The target was the bacterial ribonuclease VapC: MTIFVDTGAWYGVADTSDRHHAAASRFYLAEAAPGRFVTSDLVMAEAWTLIASHLGRPAAVRFWETLRDARIPVLPVEATDIEAAWHIAQGFPDQDFSFTDCTSFALMERLGVTEAFAFDRHFLVYRYGANRQRAFRRRPS

The starting binder was a nanobody, numbered sequentially along its chain: QLQLVESGGGLVQAGGSMRLSCAASRNIALLVMGWHRQAPGKQRELVAKILWESTSYADSVKGRFTISRDNTKNTVYLQMNSLKVEDTAVYYCAAYGGLGPDNYWGQGTQVTVSS

Predicted structure:
């Protein structure tokens, strides 16, 4: 089953000092397989920027090289996803979802990806489907 | 293109020790790396894999083999202790791809355990 990888998960794997590092590294090691992980271009951009800001540009370049070498799919966020993300943001005016979160939710819904490798509570809060009865599964649990 | 080169194999007596090395042509700190082996007439099997401090081992080698890495040298190691004749195989270094059609593989190094 395909798992969408969020910015906090990439950062947790990349930064050995991050509070999520141990959990992120264990999960990635356990679950890494062909076709298992995907991410988005907006998540990649956000992760690269965060890594560069906290760990320096060489670390961010190594992150980029890793995505290339591991051939992890970096899926484009399409115009239709951005439109759906707008409606997600408007439907949750009391939540502090980032632009990237909203595009990730929209992309995951469009592709039928129900699991996220993430640490952000927003992946636990977001609801979709009829009567907002569906939720993503945030991994590791 | 990422390249992997194994070294350190050879002939060893049962009960002995040996260390394999896998040198990578690019940074491997964020890649899942591993060792596989293929004995004569058998399928290639996972031996161990590593990402940072996290490790996983096949049951047949737990307690005897240790995978480790040195990210400053882009090198992964397999320390093999208490070797058995059943450990005789070609050992391959692997880097795991995401959606790629296959892992990256080295050419392999022969380990022969004699009684």
């Amino acid at each position: 089953m395909t798992i969408f990888v969020d910015t906090g998960a990439w950062y947790g794997v990349a930064d050995t000092s991050d509070r999520h590092h141990a959990a992120a590294s264990r999960f990635y090691l356990a679950e890494a397989a062909p076709g298992r992980f995907v991410t988005s271009d907006l998540v990649m951009a956000e992760a690269w920027t965060l890594i560069a800001s906290h760990l320096g540009r060489p670390a961010a370049v190594r992150f980029w090289e890793t995505l290339r070498d591991a051939r992890i799919p970096v899926l484009p966020v399409e115009a239709t996803d951005i439109e759906a993300a707008w409606h997600i943001a408007q439907g949750f005016p009391d939540q502090d979802f980032s632009f990237t979160d909203c595009t990730s939710f929209a992309l995951m819904e469009r592709l039928g990806v129900t699991e996220a490798f993430a640490f952000d509570r927003h992946f636990l809060v977001y609801r979709y489907g009829a009567n907002r009865q569906r939720a993503f599964r945030r991994r590791p649990s | 293109q990422l390249q992997l080169v194994e070294s350190g194999g050879g002939l060893v007596q049962a009960g002995g020790s040996m260390r394999l090395s896998c040198a990578a042509s690019r940074n491997i700190a964020l890649l899942v790396m591993g060792w596989h082996r293929q004995a004569p007439g058998k399928q290639r099997e996972l031996v161990a894999k590593i990402l940072w401090e996290s490790t996983s081992y096949a049951d047949s080698v737990k307690g005897r083999f240790t995978i480790s890495r040195d990210n400053t040298k882009n090198t992964v190691y397999l320390q093999m202790n208490s070797l058995k004749v059943e450990d005789t195989a070609v050992y391959y270094c692997a880097a795991y791809g995401g959606l790629g059609p296959d892992n990256y593989w080295g050419q392999g190094t022969q380990v022969t355990v004699s009684s």

All structures and outcomes described here were predicted computationally, and none was verified by experiment.

Following the first step, L51D/Y104R, the complex was predicted to be much less stable. Leu51 in CDR2 had rested against target Ser25, Tyr28 and Leu29, and Tyr104 in CDR3 against target Asp69 and Arg71. The variant could not be placed reliably. A carboxylate beside a largely nonpolar helix face and a positive charge near target Arg71 were both plausible liabilities.

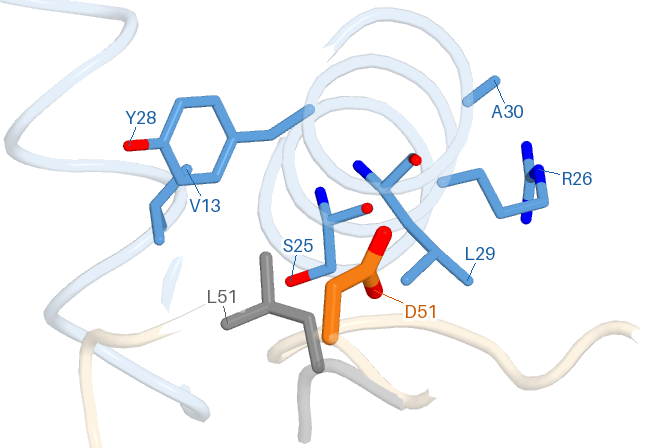
L51D overlaid on the earlier pose, with the old side chain gray, the new one orange and target residues, including Ser25, Tyr28 and Leu29, blue. Throughout, dashed lines are the polar contacts of just the one model drawn; the text follows the consensus of the predictions, so the two can differ.

With Y96R/L99F, predicted binding deteriorated sharply versus the starting design. In CDR3, Tyr96 had only grazed target Ala70, while Leu99 had lain against target Gly35 and Pro73. No dependable pose emerged to distinguish the effect of the new charge from that of the larger ring.

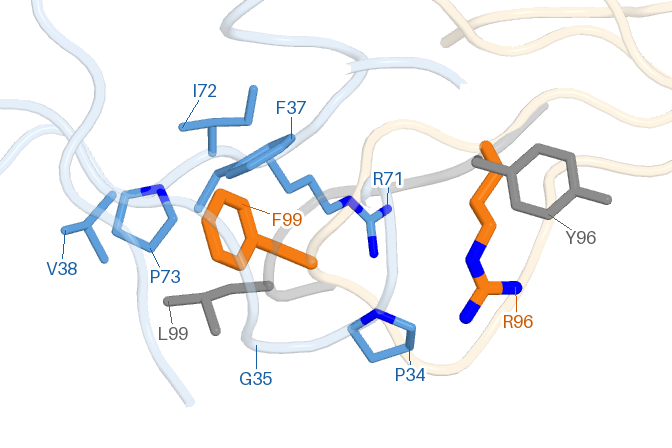
Y96R/L99F near target Gly35, Phe37, Arg71 and Pro73.

In the G97A/L99D variant, the modelled interaction was strengthened. The new methyl group of Ala97 met target Arg71, while Asp99 formed a backbone-to-backbone hydrogen bond with that arginine and kept the contact with target Pro73. Binder Arg26 also reached target Glu65. Closer engagement of the target's Arg71 loop probably helped, and both swaps were carried forward.

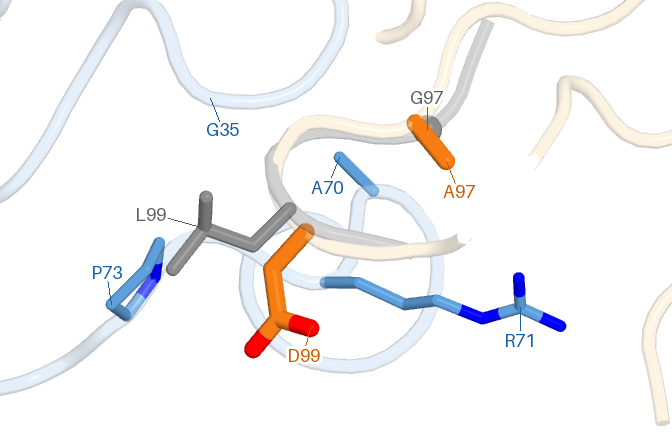
G97A/L99D with target Gly35, Ala70, Arg71 and Pro73.

The A97V/N103D variant was predicted to be a far worse binder than the best design so far. Val97 touched target Asp69 and Ala70 instead of Arg71, Asp99 lost its packing and backbone bond with target Arg71, and binder Arg26 left target Glu65. Position 103 made no lasting contact in either form. The branched valine may have displaced CDR3, although an effect of the added charge could not be excluded.

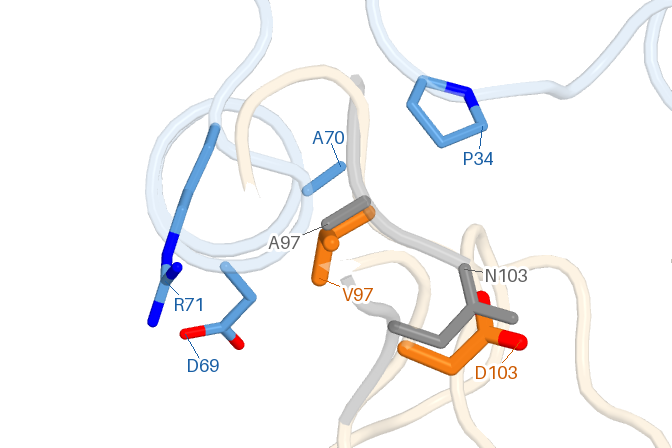
A97V/N103D beside target Asp69, Ala70 and Arg71.

Following V32Y/I50F, the computed complex was far less stable. Val32 in CDR1 had sat against target Tyr28 and Leu29, and Ile50 in CDR2 had brushed the same leucine. The variant had no trustworthy pose, perhaps because two aromatic rings needed more room than was available beside this helix.

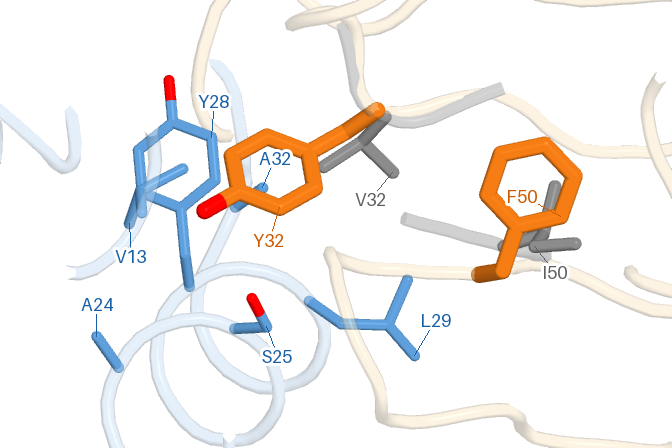
V32Y/I50F overlaid on the earlier pose near target Tyr28 and Leu29.

With L31N/L51G, predicted binding fell far below that of the best design so far. Leu31 had covered target Thr66, Asp69 and Ala70, and Leu51 had covered target Ser25, Tyr28 and Leu29. No reliable arrangement remained, consistent with the removal of hydrophobic packing from two helices at once.

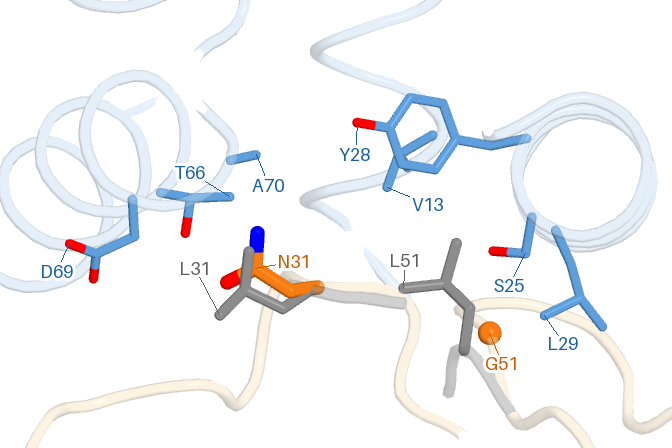
L31N/L51G overlaid on the earlier pose near target Tyr28, Leu29, Thr66 and Ala70.

In the S54P/D99L variant, the predicted interaction was greatly weakened. Ser54 had contacted target Ser25 and Leu29, and Asp99 had bonded to the backbone of target Arg71; the new contacts were uncertain. The starting design had tolerated Leu99, which suggested that proline distorted CDR2, although that earlier leucine had accompanied Gly97 rather than Ala97.

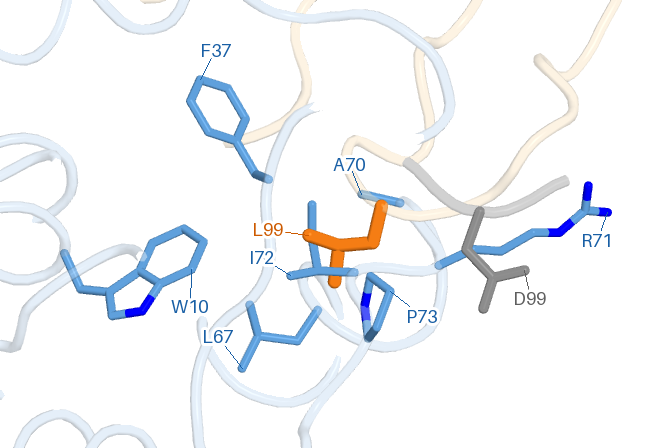
D99L overlaid on the earlier pose near target Arg71, Ile72 and Pro73.

The G98H/Y104D variant was predicted to be about as good a binder as the best design so far. His98 kept the glycine's backbone bonds, added hydrogen bonds to target Tyr28 and Ala33, and nestled among target Ala32, Phe37, Ala70 and Ile72. Asp104 and Asp99 both formed salt bridges with target Arg71. These gains may have been offset by lost contacts between Tyr104 and target Asp69, Ala97 and target Arg71, and Asp99 and target Pro73. Neither swap was kept.

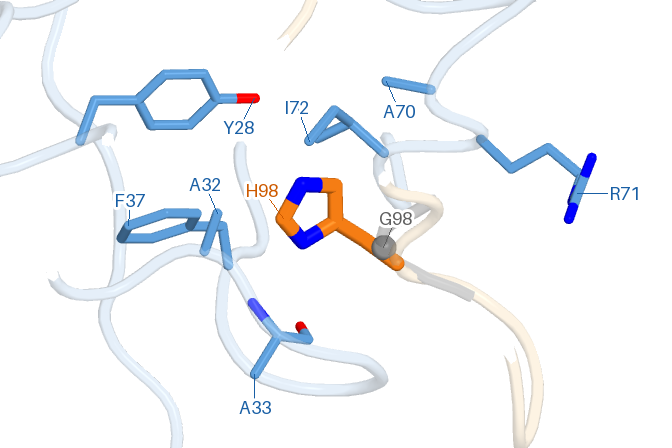
G98H among target Tyr28, Ala32, Phe37 and Ile72.

Following L31F/G100A, the modelled complex was more stable. Phe31 lay on target Thr66, Asp69 and Ala70 as the leucine had, possibly covering them more fully, while Ala100 stayed peripheral. Asp99 gained a salt bridge with target Arg71, although Ala97 loosened from that arginine and binder Arg26 left target Glu65. The contributions of the swaps could not be separated, and both were retained.

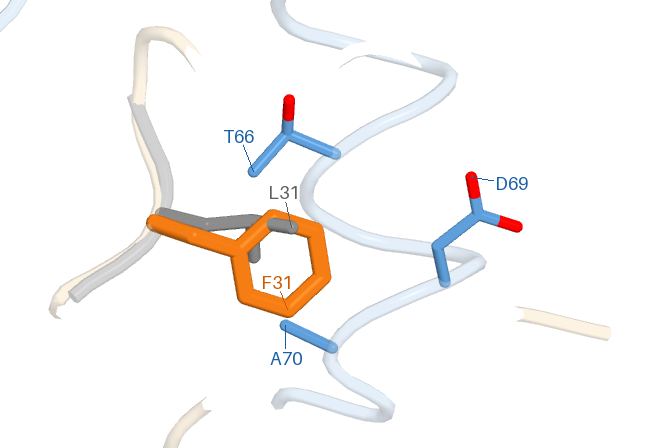
L31F against target Thr66, Asp69 and Ala70.

With A100V/D102L, computed binding deteriorated greatly versus the best design so far. Both original residues had only skirted the target near its Pro34. Val100 remained marginal and Leu102 made no persistent contact, so the contacts did not explain the loss.

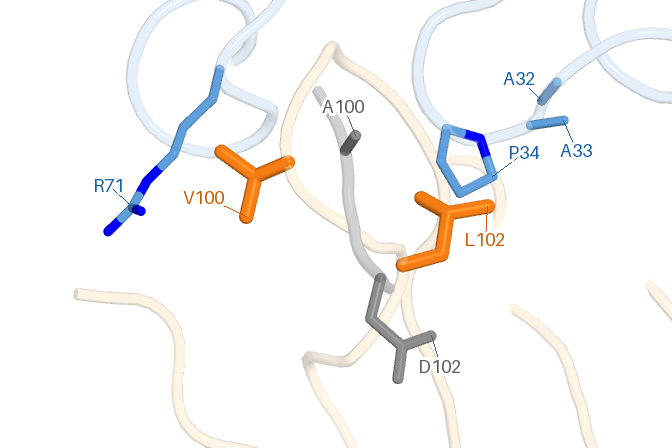
A100V/D102L near target Pro34 and Arg71.

In the V32Y/Y104H variant, the modelled interaction was severely weakened. Val32 had fitted against target Tyr28, Leu29 and Ala32, and Tyr104 had hydrogen-bonded to target Arg71 and the backbone of target Asp69. A design carrying Tyr32 again lacked a credible pose, suggesting crowding there, though this swap was never tested alone.

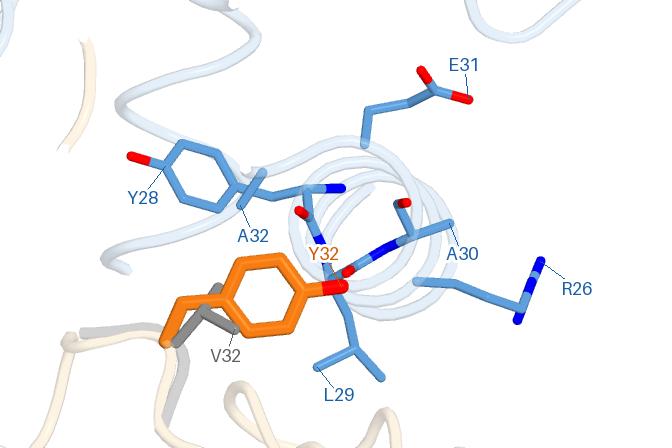
V32Y overlaid on the earlier pose near target Tyr28, Leu29 and Ala32.

The A97V/D102Y variant was expected to bind far less well than the best design so far. Val97 pressed on target Ala70, which the alanine had merely brushed, and Tyr102 scarcely reached the target. As in the earlier step with Val97, the backbone bond between Asp99 and target Arg71 disappeared, supporting the inference that valine disturbed the loop.

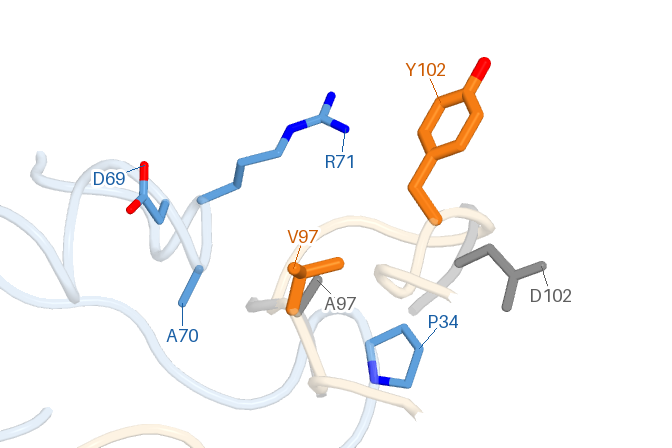
A97V/D102Y beside target Asp69, Ala70 and Arg71.

Following Y96W/D99G, the complex was predicted to be more stable. Trp96 kept the tyrosine's contact with target Ala32 and added a hydrogen bond to its backbone. Gly99 gave up the aspartate's links to target Arg71 for a backbone bond with target Gly35, while the backbone bonds of Gly98 moved from target Gly35 and Ala70 to Arg36 and Phe37. Binder Leu30 gained a backbone hydrogen bond to target Tyr28, and Val32 lost contact with target Ala32. Added flexibility may have let CDR3 align with the target loop, but neither swap was isolated. Both were carried forward.

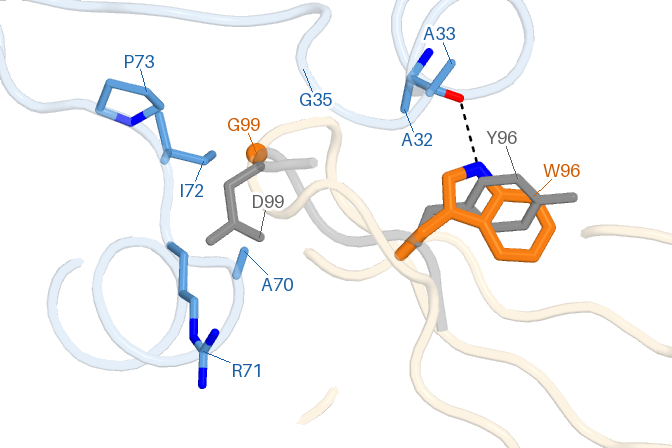
Y96W/D99G with target Ala32, Gly35 and Arg71.

With W96I/G98L, predicted binding dropped steeply versus the best design so far. Ile96 still touched target Ala32 but lacked the hydrogen bond. Leu98 reached target Trp10, Tyr28, Phe37 and Ile72, yet binder positions 98 and 99 lost their backbone bonds, and Ala100 bonded to target Gly35 instead. The extra nonpolar contact apparently did not repay the lost hydrogen bonding.

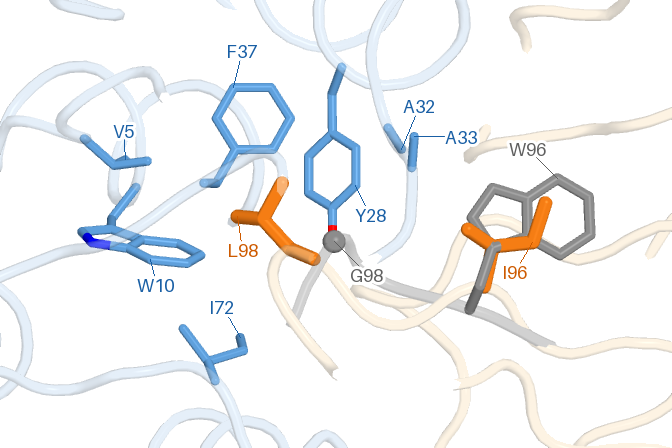
W96I/G98L among target Trp10, Tyr28, Ala32, Phe37 and Ile72.

In the L30H/L51N variant, the computed interaction was much weaker. Leu30 had occupied a patch formed by target Val13, Ala14, Phe63 and Thr66, and Leu51 had lain along target Ser25, Tyr28 and Leu29. No convincing pose was found, probably because polar side chains suited these mostly hydrophobic surfaces poorly.

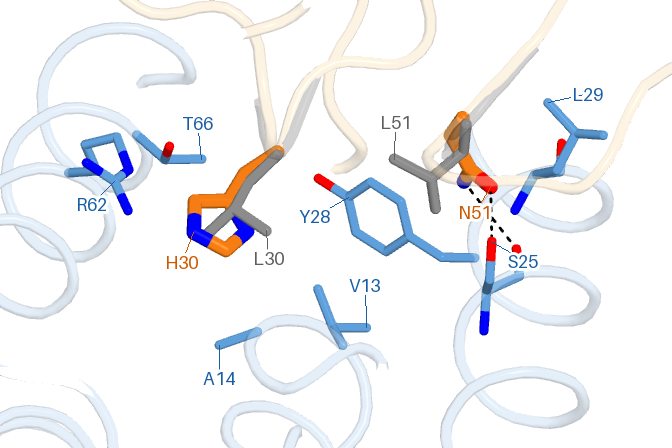
L30H/L51N near target Val13, Ala14, Tyr28 and Leu29.

The G99D/D102P variant was predicted to be a much poorer binder than the best design so far. Gly99 had bonded to target Gly35 and Asp102 had only grazed target Pro34; their replacements could not be located with confidence. Asp99 had been tolerated earlier, so it may have fitted badly in the rearranged CDR3, or proline may have constrained that loop.

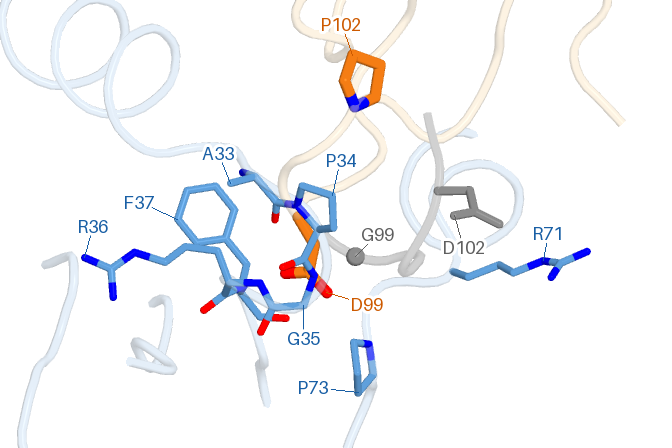
G99D/D102P overlaid on the earlier pose near target Pro34, Gly35 and Arg71.

The best design overall came from the Y96W/D99G step and differed from the start by L31F/Y96W/G97A/L99G/G100A. It was predicted to bind far better than the starting design, with a confidently modelled interface.

Its sequence was: QLQLVESGGGLVQAGGSMRLSCAASRNIALFVMGWHRQAPGKQRELVAKILWESTSYADSVKGRFTISRDNTKNTVYLQMNSLKVEDTAVYYCAAWAGGAPDNYWGQGTQVTVSS

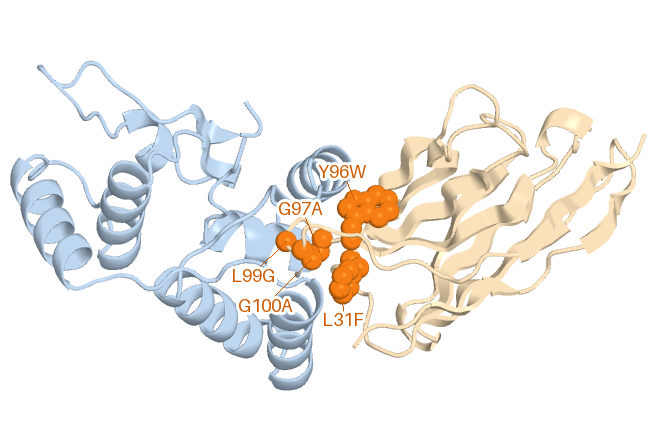
The final complex, with the target pale blue, the binder pale orange and side chains differing from the start as orange spheres.

Overall, the predictions favored hydrophobic side chains against the target's helices: Leu30 on the patch around target Val13 and Phe63, Phe31 over target Thr66, Asp69 and Ala70, and compact Val32 with Leu51 against target Tyr28 and Leu29. Polar contacts present in both the starting and final designs, though never varied, joined binder Arg26 to target Asp69, Lys49 to the backbone of target Leu29, Trp52 to the backbone of target Val13, and Glu53 to target His21. In CDR3, the predictions favored Trp96 at target Ala32, Tyr104 at target Asp69, and small residues at positions 97 to 100 that allowed backbone pairing with target Gly35 to Phe37 and Ala70, although His98 with Asp104 was tolerated in an earlier design. Because swaps came in pairs, the features to avoid remained inferences: polar or glycine replacements at binder positions 30, 31 and 51, tyrosine at 32, valine at 97, proline at 54 or 102, and bulk in CDR3 that came at the cost of backbone hydrogen bonds.